User: How can a small binder cover a site where exposed hydrophobic side chains sit among charges and backbone groups that need hydrogen-bond partners? The target is a bacterial sulfurtransferase, and the design is a 67-residue minibinder.

Target: MQLELGDGKIIALSEAGWLEELGEWSEEVAHGIAVNEKLEALTPEHWDIINTARDYFEEFGTVAEPRVFSKIMKKKYGADRSSSKYIYALFPYGLIKSANKIAGLPRPKGCS

Starting binder: SEDDEAFAREVPREDFESDEDFLEYMALHAGILEALDNGIDDPEVFRRIKRATKEEFDALRALEAAQ

In silico complex, binder last:
Amino acid sequence: MQLELGDGKIIALSEAGWLEELGEWSEEVAHGIAVNEKLEALTPEHWDIINTARDYFEEFGTVAEPRVFSKIMKKKYGADRSSSKYIYALFPYGLIKSANKIAGLPRPKGCS
Amino acid sequence: SEDDEAFAREVPREDFESDEDFLEYMALHAGILEALDNGIDDPEVFRRIKRATKEEFDALRALEAAQ
């Protein structure tokens, strides 16, 4: 599967829609994946979640477990922006399957 | 709780290559979750938990490989 960027660059995605080369991520790539995930737009609230997920991975080299992620969101943005209702309203298929995919993070398959 | 059930559904065993990789991921995040529940959100504490967890599971893998 592929994304074509505005400058003609081709970005490789897996057949399930995951970014293959993690270093190729950009906000434009995130928007392309979000279209594949049937999201209308990435609002500031979406970007708060995406950026938090990417920051965690950058810091620790692993994808945040959803309960840990929820507590991080609670500390950064408050209890009303950390619940499953809040998060899944923004990413209906969840953090792992949707938000992390859009964030260009690896699937939690063990092997990189 | 309702949140815990929804969140737990997102980490199925089949997304991991081995039982040990799955258990390491879950043990790491259980440790981080406990730290957060005690008001500890220092990145250095999380890195120490990750290091300790990795050492434990590497030792377990080595022991199992020797059997």

Advisor: It has to cover the nonpolar surface while replacing the water that polar groups give up. At the start, binder F7 in helix 1 lies against target P66, I87 and Y88, and binder E10 and F16 reach from a loop toward two target loops. Helix 2 runs past target V68 and K71, and helix 3 meets target E59 and F60. All structures and outcomes here are computed, and none has been confirmed by experiment. Each variant makes swaps in the parent, the best binder so far.

User: What does E10→Y + F46→Y do?

Advisor: The variant ranks lower. Binder E10 hydrogen-bonds to target Y88 and to the backbone of L95 and I96, whereas tyrosine only rests against Y88. Either ring at binder position 46 contacts target F60. The lost hydrogen bonds are the likelier cause, though this pair does not separate the swaps.

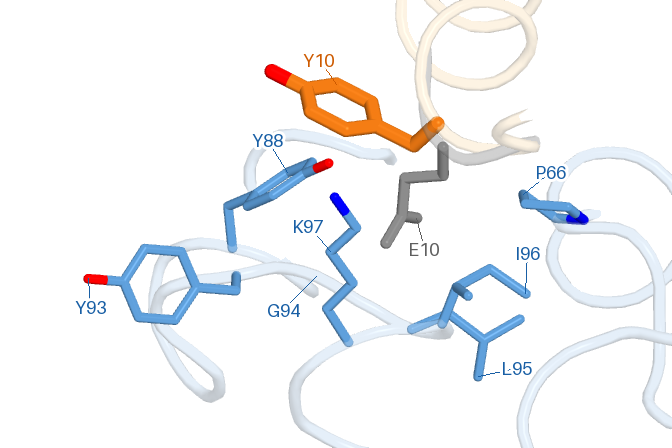
E10→Y near target Y88, L95 and I96, with the old side chain gray, the new one orange and target residues blue. Here and below, any dashes link polar atoms that lie close in one sampled model; the text follows the consensus of the predictions, so the two can differ.

User: And L23→R, in helix 2?

Advisor: It comes out ahead in the prediction and becomes the parent. Neither side chain has a steady partner on the target, so contacts do not explain the gain. Arginine may simply suit an exposed helical position better.

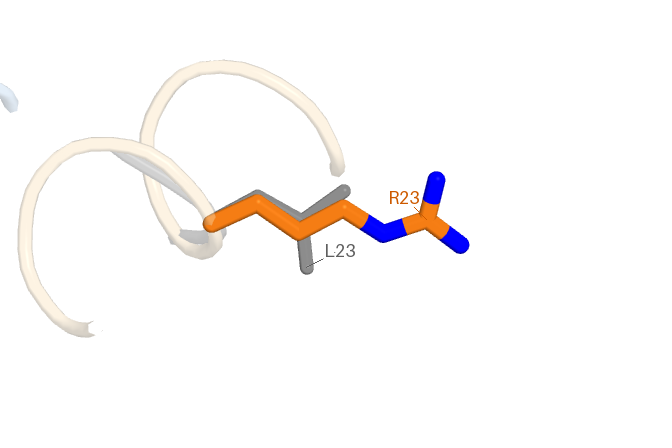
L23→R, with no target residue near enough to draw.

User: What about adding a hydroxyl with F16→Y?

Advisor: That is computed to be unfavorable. The parent's F16 lies against target P108 and K109, but tyrosine only grazes K109, and binder Y25 also loses P108. A hydroxyl is costly to take out of water, which may keep the ring from settling there.

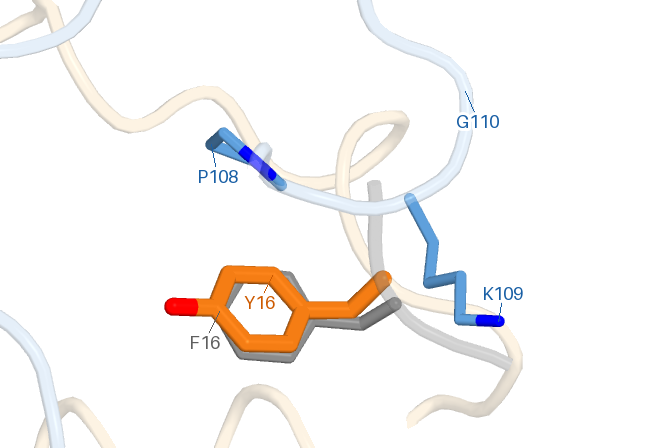
F16→Y beside target P108, K109 and G110.

User: How does R9→G fare in helix 1?

Advisor: It ranks about level, and the parent keeps R9. Neither residue makes a lasting target contact, which suggests that this side chain contributes little to the interface.

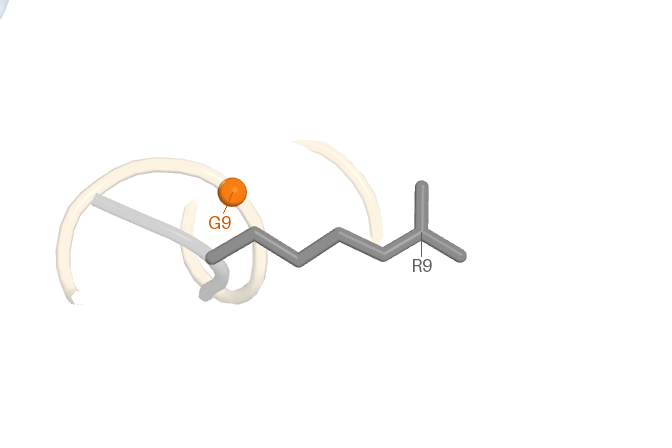
R9→G, with no target residue within drawing range.

User: What happens with F16→I + D37→W?

Advisor: The pair comes out behind. Isoleucine loses the ring's contacts with target P108 and K109. In helix 2, binder D37 gives up a salt bridge to target K71, which tryptophan merely brushes. Either loss could matter, and neither hydrophobic replacement finds a snug seat.

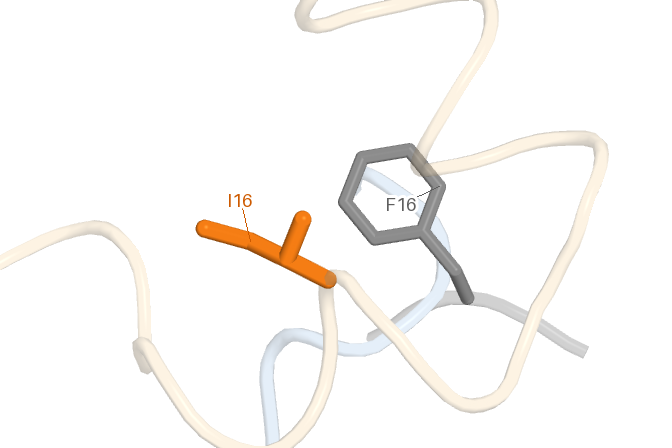
F16→I, with the old binder laid onto the new pose and no target residue close enough to show.

User: And D3→I + E10→I?

Advisor: This variant ranks lower than the parent. Binder D3 in helix 1 rests on target Y88, while I3 has no steady partner. I10 only skims target P66, Y88 and I96, and its side chain cannot make glutamate's hydrogen bonds. With both acids gone at once, their separate shares are unclear.

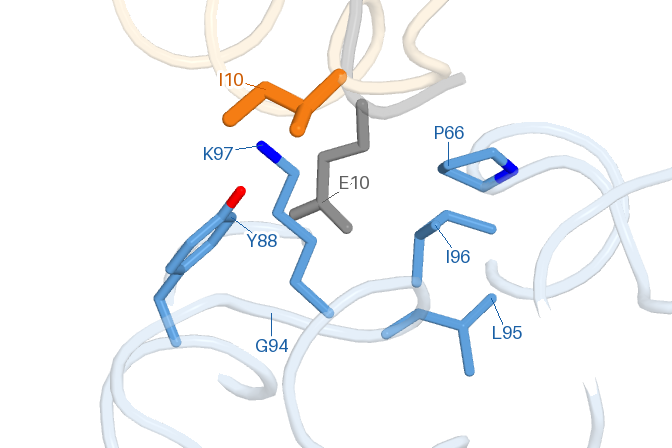
E10→I among target P66, Y88 and I96.

User: What comes of E10→W + D21→Q?

Advisor: It falls far behind in the prediction. Tryptophan loses the hydrogen bonds of binder E10 and makes only glancing contact with target E65, P66 and I96. Binder position 21 trades a faint touch on target G110 for one on K109. Binder F16 also stops packing against target P108 and K109, although new backbone hydrogen bonds form to K109. The bulky indole may be rearranging the binder's loop.

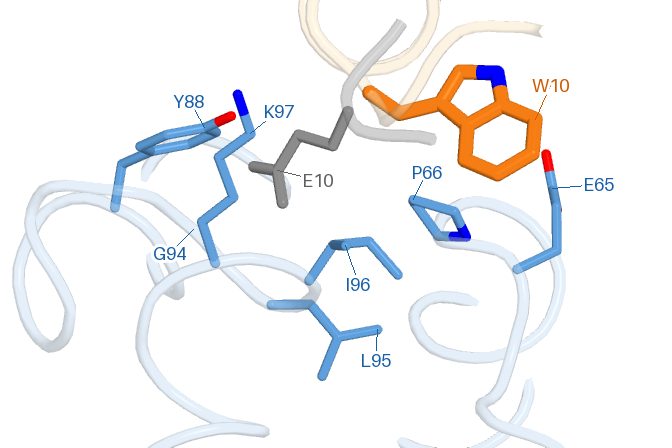
E10→W near target E65, P66, Y88 and I96.

User: How about D3→E + D37→K?

Advisor: The ranking is essentially unchanged, so the parent stays. Binder position 3 moves from target Y88 to S83 and S84, hydrogen-bonding to the S84 backbone. Binder K37 still touches target K71, but the salt bridge is gone. Either that bridge is dispensable or the new contacts offset its loss.

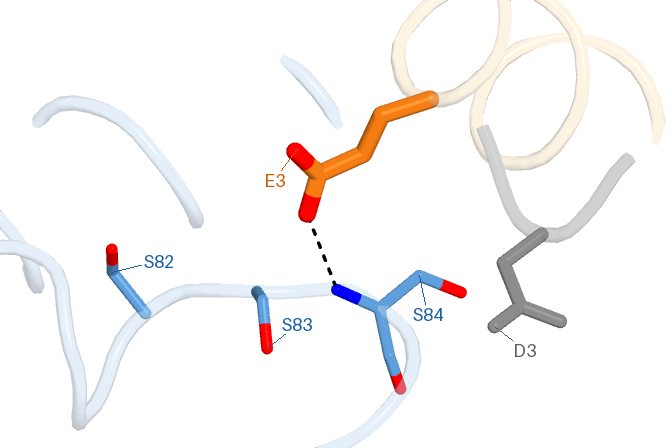
D3→E by target S82, S83 and S84, with the old binder laid onto the new pose.

User: What does E10→I do alone?

Advisor: It is computed to be unfavorable. Isoleucine leans on target P66 and gives up the hydrogen bonds to Y88, L95 and I96. This swap therefore costs something even with binder D3 intact, probably because the target's backbone groups lose their partner.

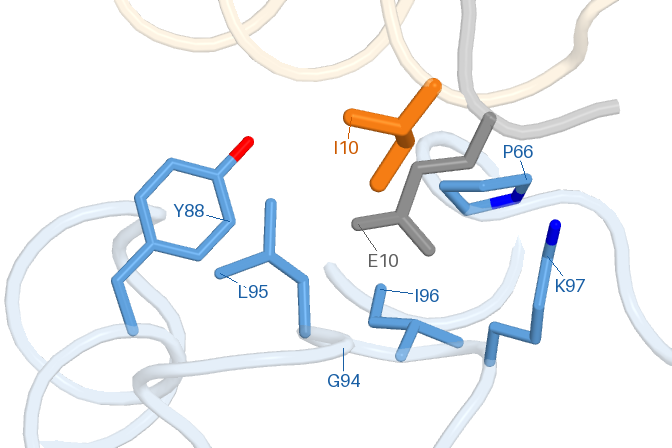
E10→I with target P66, Y88, L95 and I96.

User: And the shorter acid, E10→D?

Advisor: It ranks on a par with the parent, which keeps E10. Aspartate retains the hydrogen bond to the backbone of target L95 and contacts P66, G94 and I96, though the bonds to Y88 and I96 disappear. A carboxylate that reaches this backbone seems to be enough.

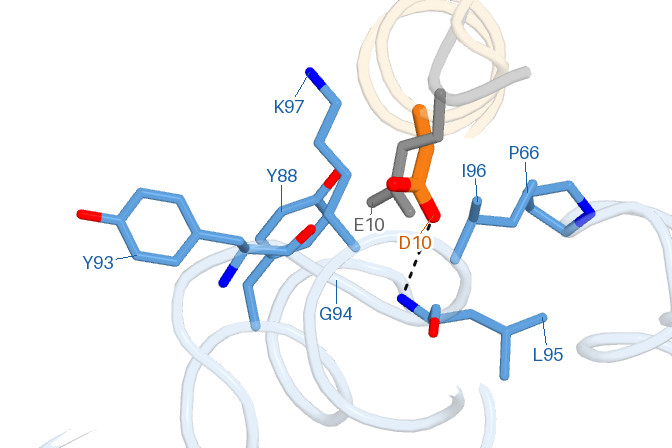
E10→D beside target P66, G94, L95 and I96.

User: What is the result of E10→N + F16→E?

Advisor: The variant ranks lower, and the binder shifts on the target. N10 leaves the L95 loop of the target for S112, while E16 finds nothing to replace the ring's packing. Binder F7 also loses target S84, I87 and Y88. A new salt bridge from binder D21 to target K109 apparently cannot compensate.

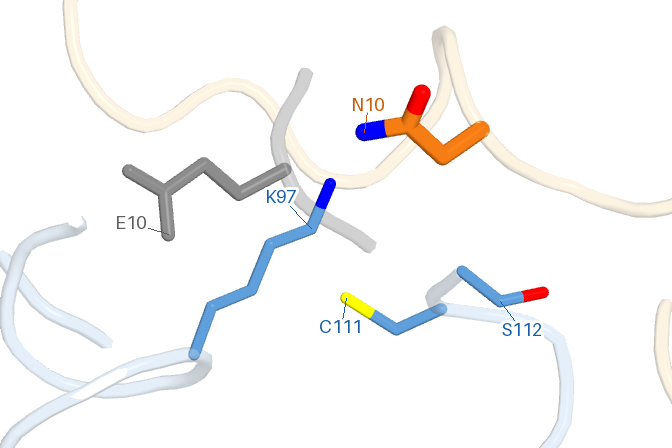
E10→N near target K97, C111 and S112, with the old binder laid onto the new pose.

User: What about E10→Y by itself?

Advisor: It comes out behind. Tyrosine makes only light contact with target Y88 and I96, and glutamate's hydrogen bonds vanish. This swap could account for the earlier result with F46→Y, whose own effect remains unknown.

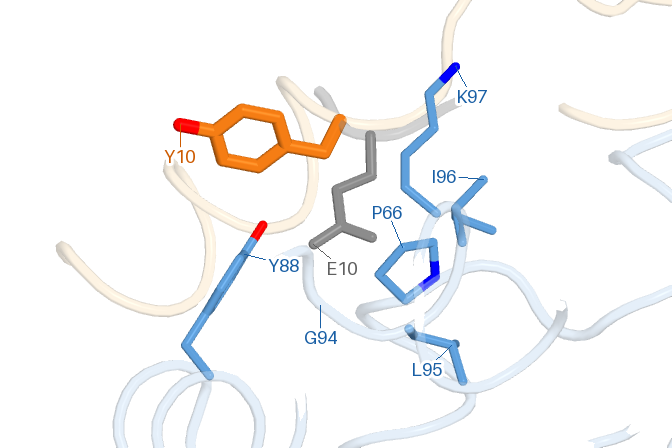
E10→Y next to target Y88, L95 and I96.

User: How does L36→D + D41→Y turn out?

Advisor: It is computed to be strongly unfavorable. Binder L36 in helix 2 covers target V68 and K71, whereas aspartate scarcely reaches K71. In the following loop, Y41 gains contact with target F60 and I72 but forfeits the salt bridge to K75. Farther off, binder F16 loses its packing and binder R47 its bridge to target E59. Placing a charge beside nonpolar V68 is a plausible cause, but neither swap is isolated.

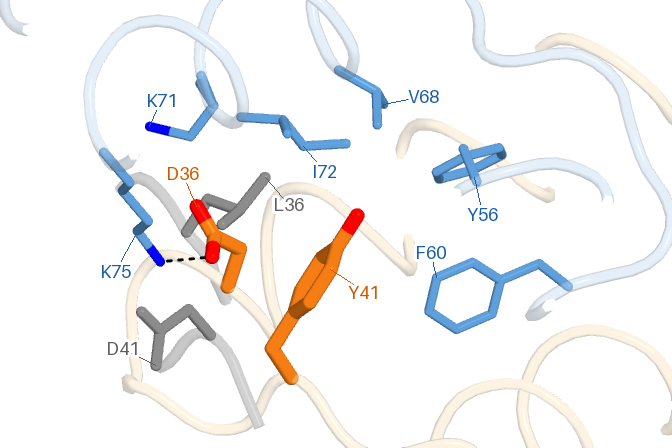
L36→D + D41→Y among target F60, V68, K71, I72 and K75.

User: And E17→S + E20→L?

Advisor: This variant ranks higher, and both swaps join R23 in the parent. Neither position, 17 in the loop or 20 in helix 2, holds a steady target contact before or after, so the contacts offer no explanation. Removing two acids might ease repulsion within a very acidic stretch of the binder.

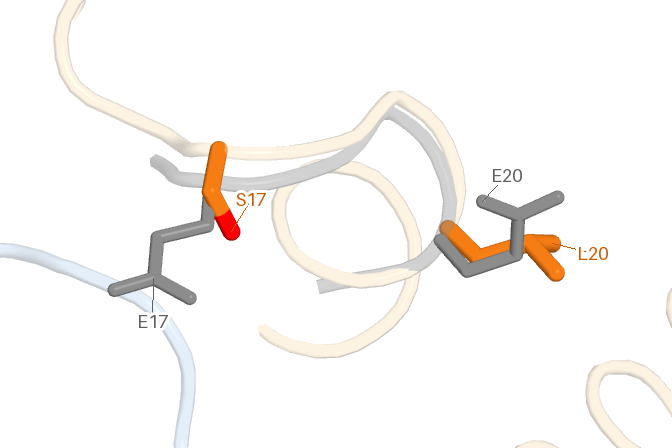
E17→S + E20→L, with no target residue near enough to appear.

User: What follows from L28→M + L33→K, both in helix 2?

Advisor: The prediction puts it behind the parent, in a shifted pose. Binder L33 sits against target R67, V68 and K71, but lysine keeps only R67. M28 loses a marginal touch on target T62. A positive charge between two basic target residues, with V68 less covered, is the likelier problem, though methionine may contribute.

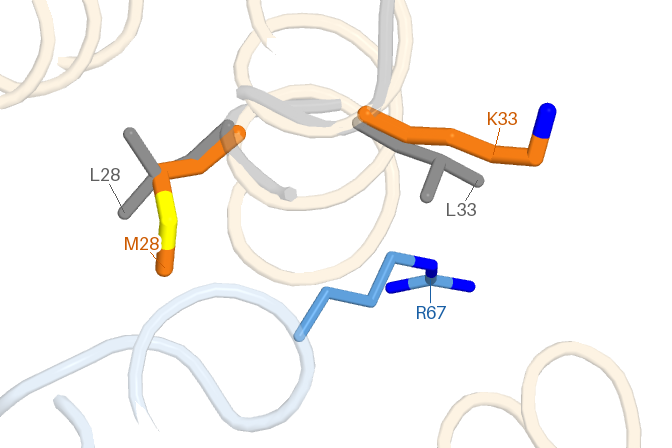
L28→M + L33→K with target R67, the old binder laid onto the new pose.

User: What about P12→E + R47→H?

Advisor: The pair is computed to be favorable and is carried forward. In helix 3, H47 replaces arginine's salt bridge to target E59 with a hydrogen bond and lies against both E59 and F60. In the loop, E12 just reaches target K97, where proline had no steady contact. The compact ring's fit or the attraction to lysine could help, and neither can be credited alone.

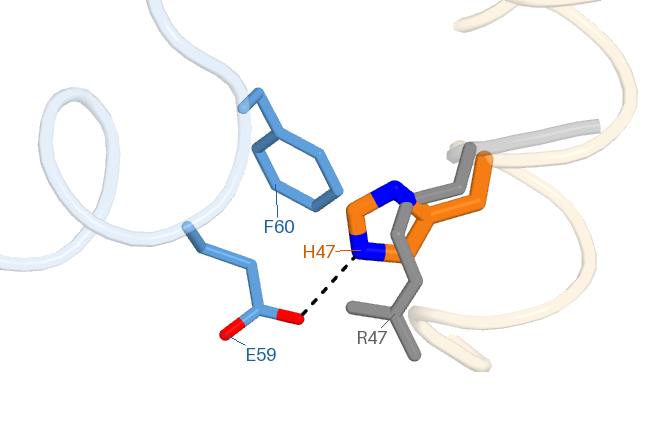
R47→H beside target E59 and F60.

User: And D4→L + F16→I?

Advisor: It ranks far lower, and the binder changes position. Binder D4 in helix 1 hydrogen-bonds to target S84, while leucine goes to P66. I16 loses the ring's contacts with target P108, K109 and G110, and binder F7 slips off target S84 and I87. Loosening helix 1 and the loop together may explain the size of the drop.

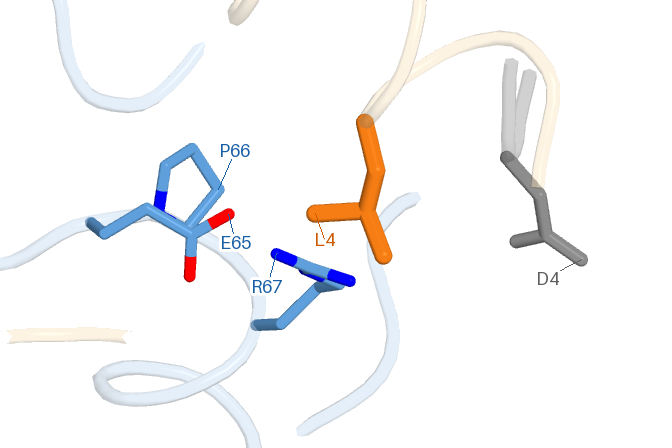
D4→L near target E65, P66 and R67, with the old binder laid onto the new pose.

User: Which design is best overall?

Advisor: The one carrying L23→R + E17→S + E20→L + P12→E + R47→H. It ranks far higher than the start, and its interface is predicted with confidence.

Final binder: SEDDEAFAREVEREDFSSDLDFREYMALHAGILEALDNGIDDPEVFHRIKRATKEEFDALRALEAAQ

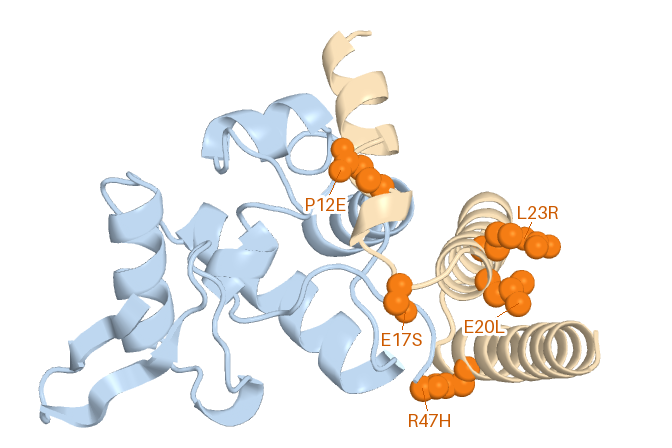
The final complex, with the target pale blue, the binder pale orange and side chains that differ from the start as orange spheres.

User: So what does this target want from a binder?

Advisor: The predictions most clearly favor a carboxylate at binder position 10, facing the target backbone around L95. Glutamate and aspartate both serve, while isoleucine and tyrosine rank lower. At binder position 16 they favor phenylalanine against target P108 and K109, where even tyrosine falls behind.

Paired swaps give less certain support for leucines at binder positions 33 and 36 over target V68, a hydrogen-bonding D4 by target S84, and H47 at target E59 and F60 together with binder E12. Binder F7, Y25 and H29 supply central packing and hydrogen bonds in the models, but no variant tests them. Away from the interface, the predictions favor R23 and the pairing of S17 with L20.

The changes to avoid are putting hydrophobic side chains where the binder hydrogen-bonds to the target, replacing the F16 ring, and, most likely, adding charge to the nonpolar face of helix 2.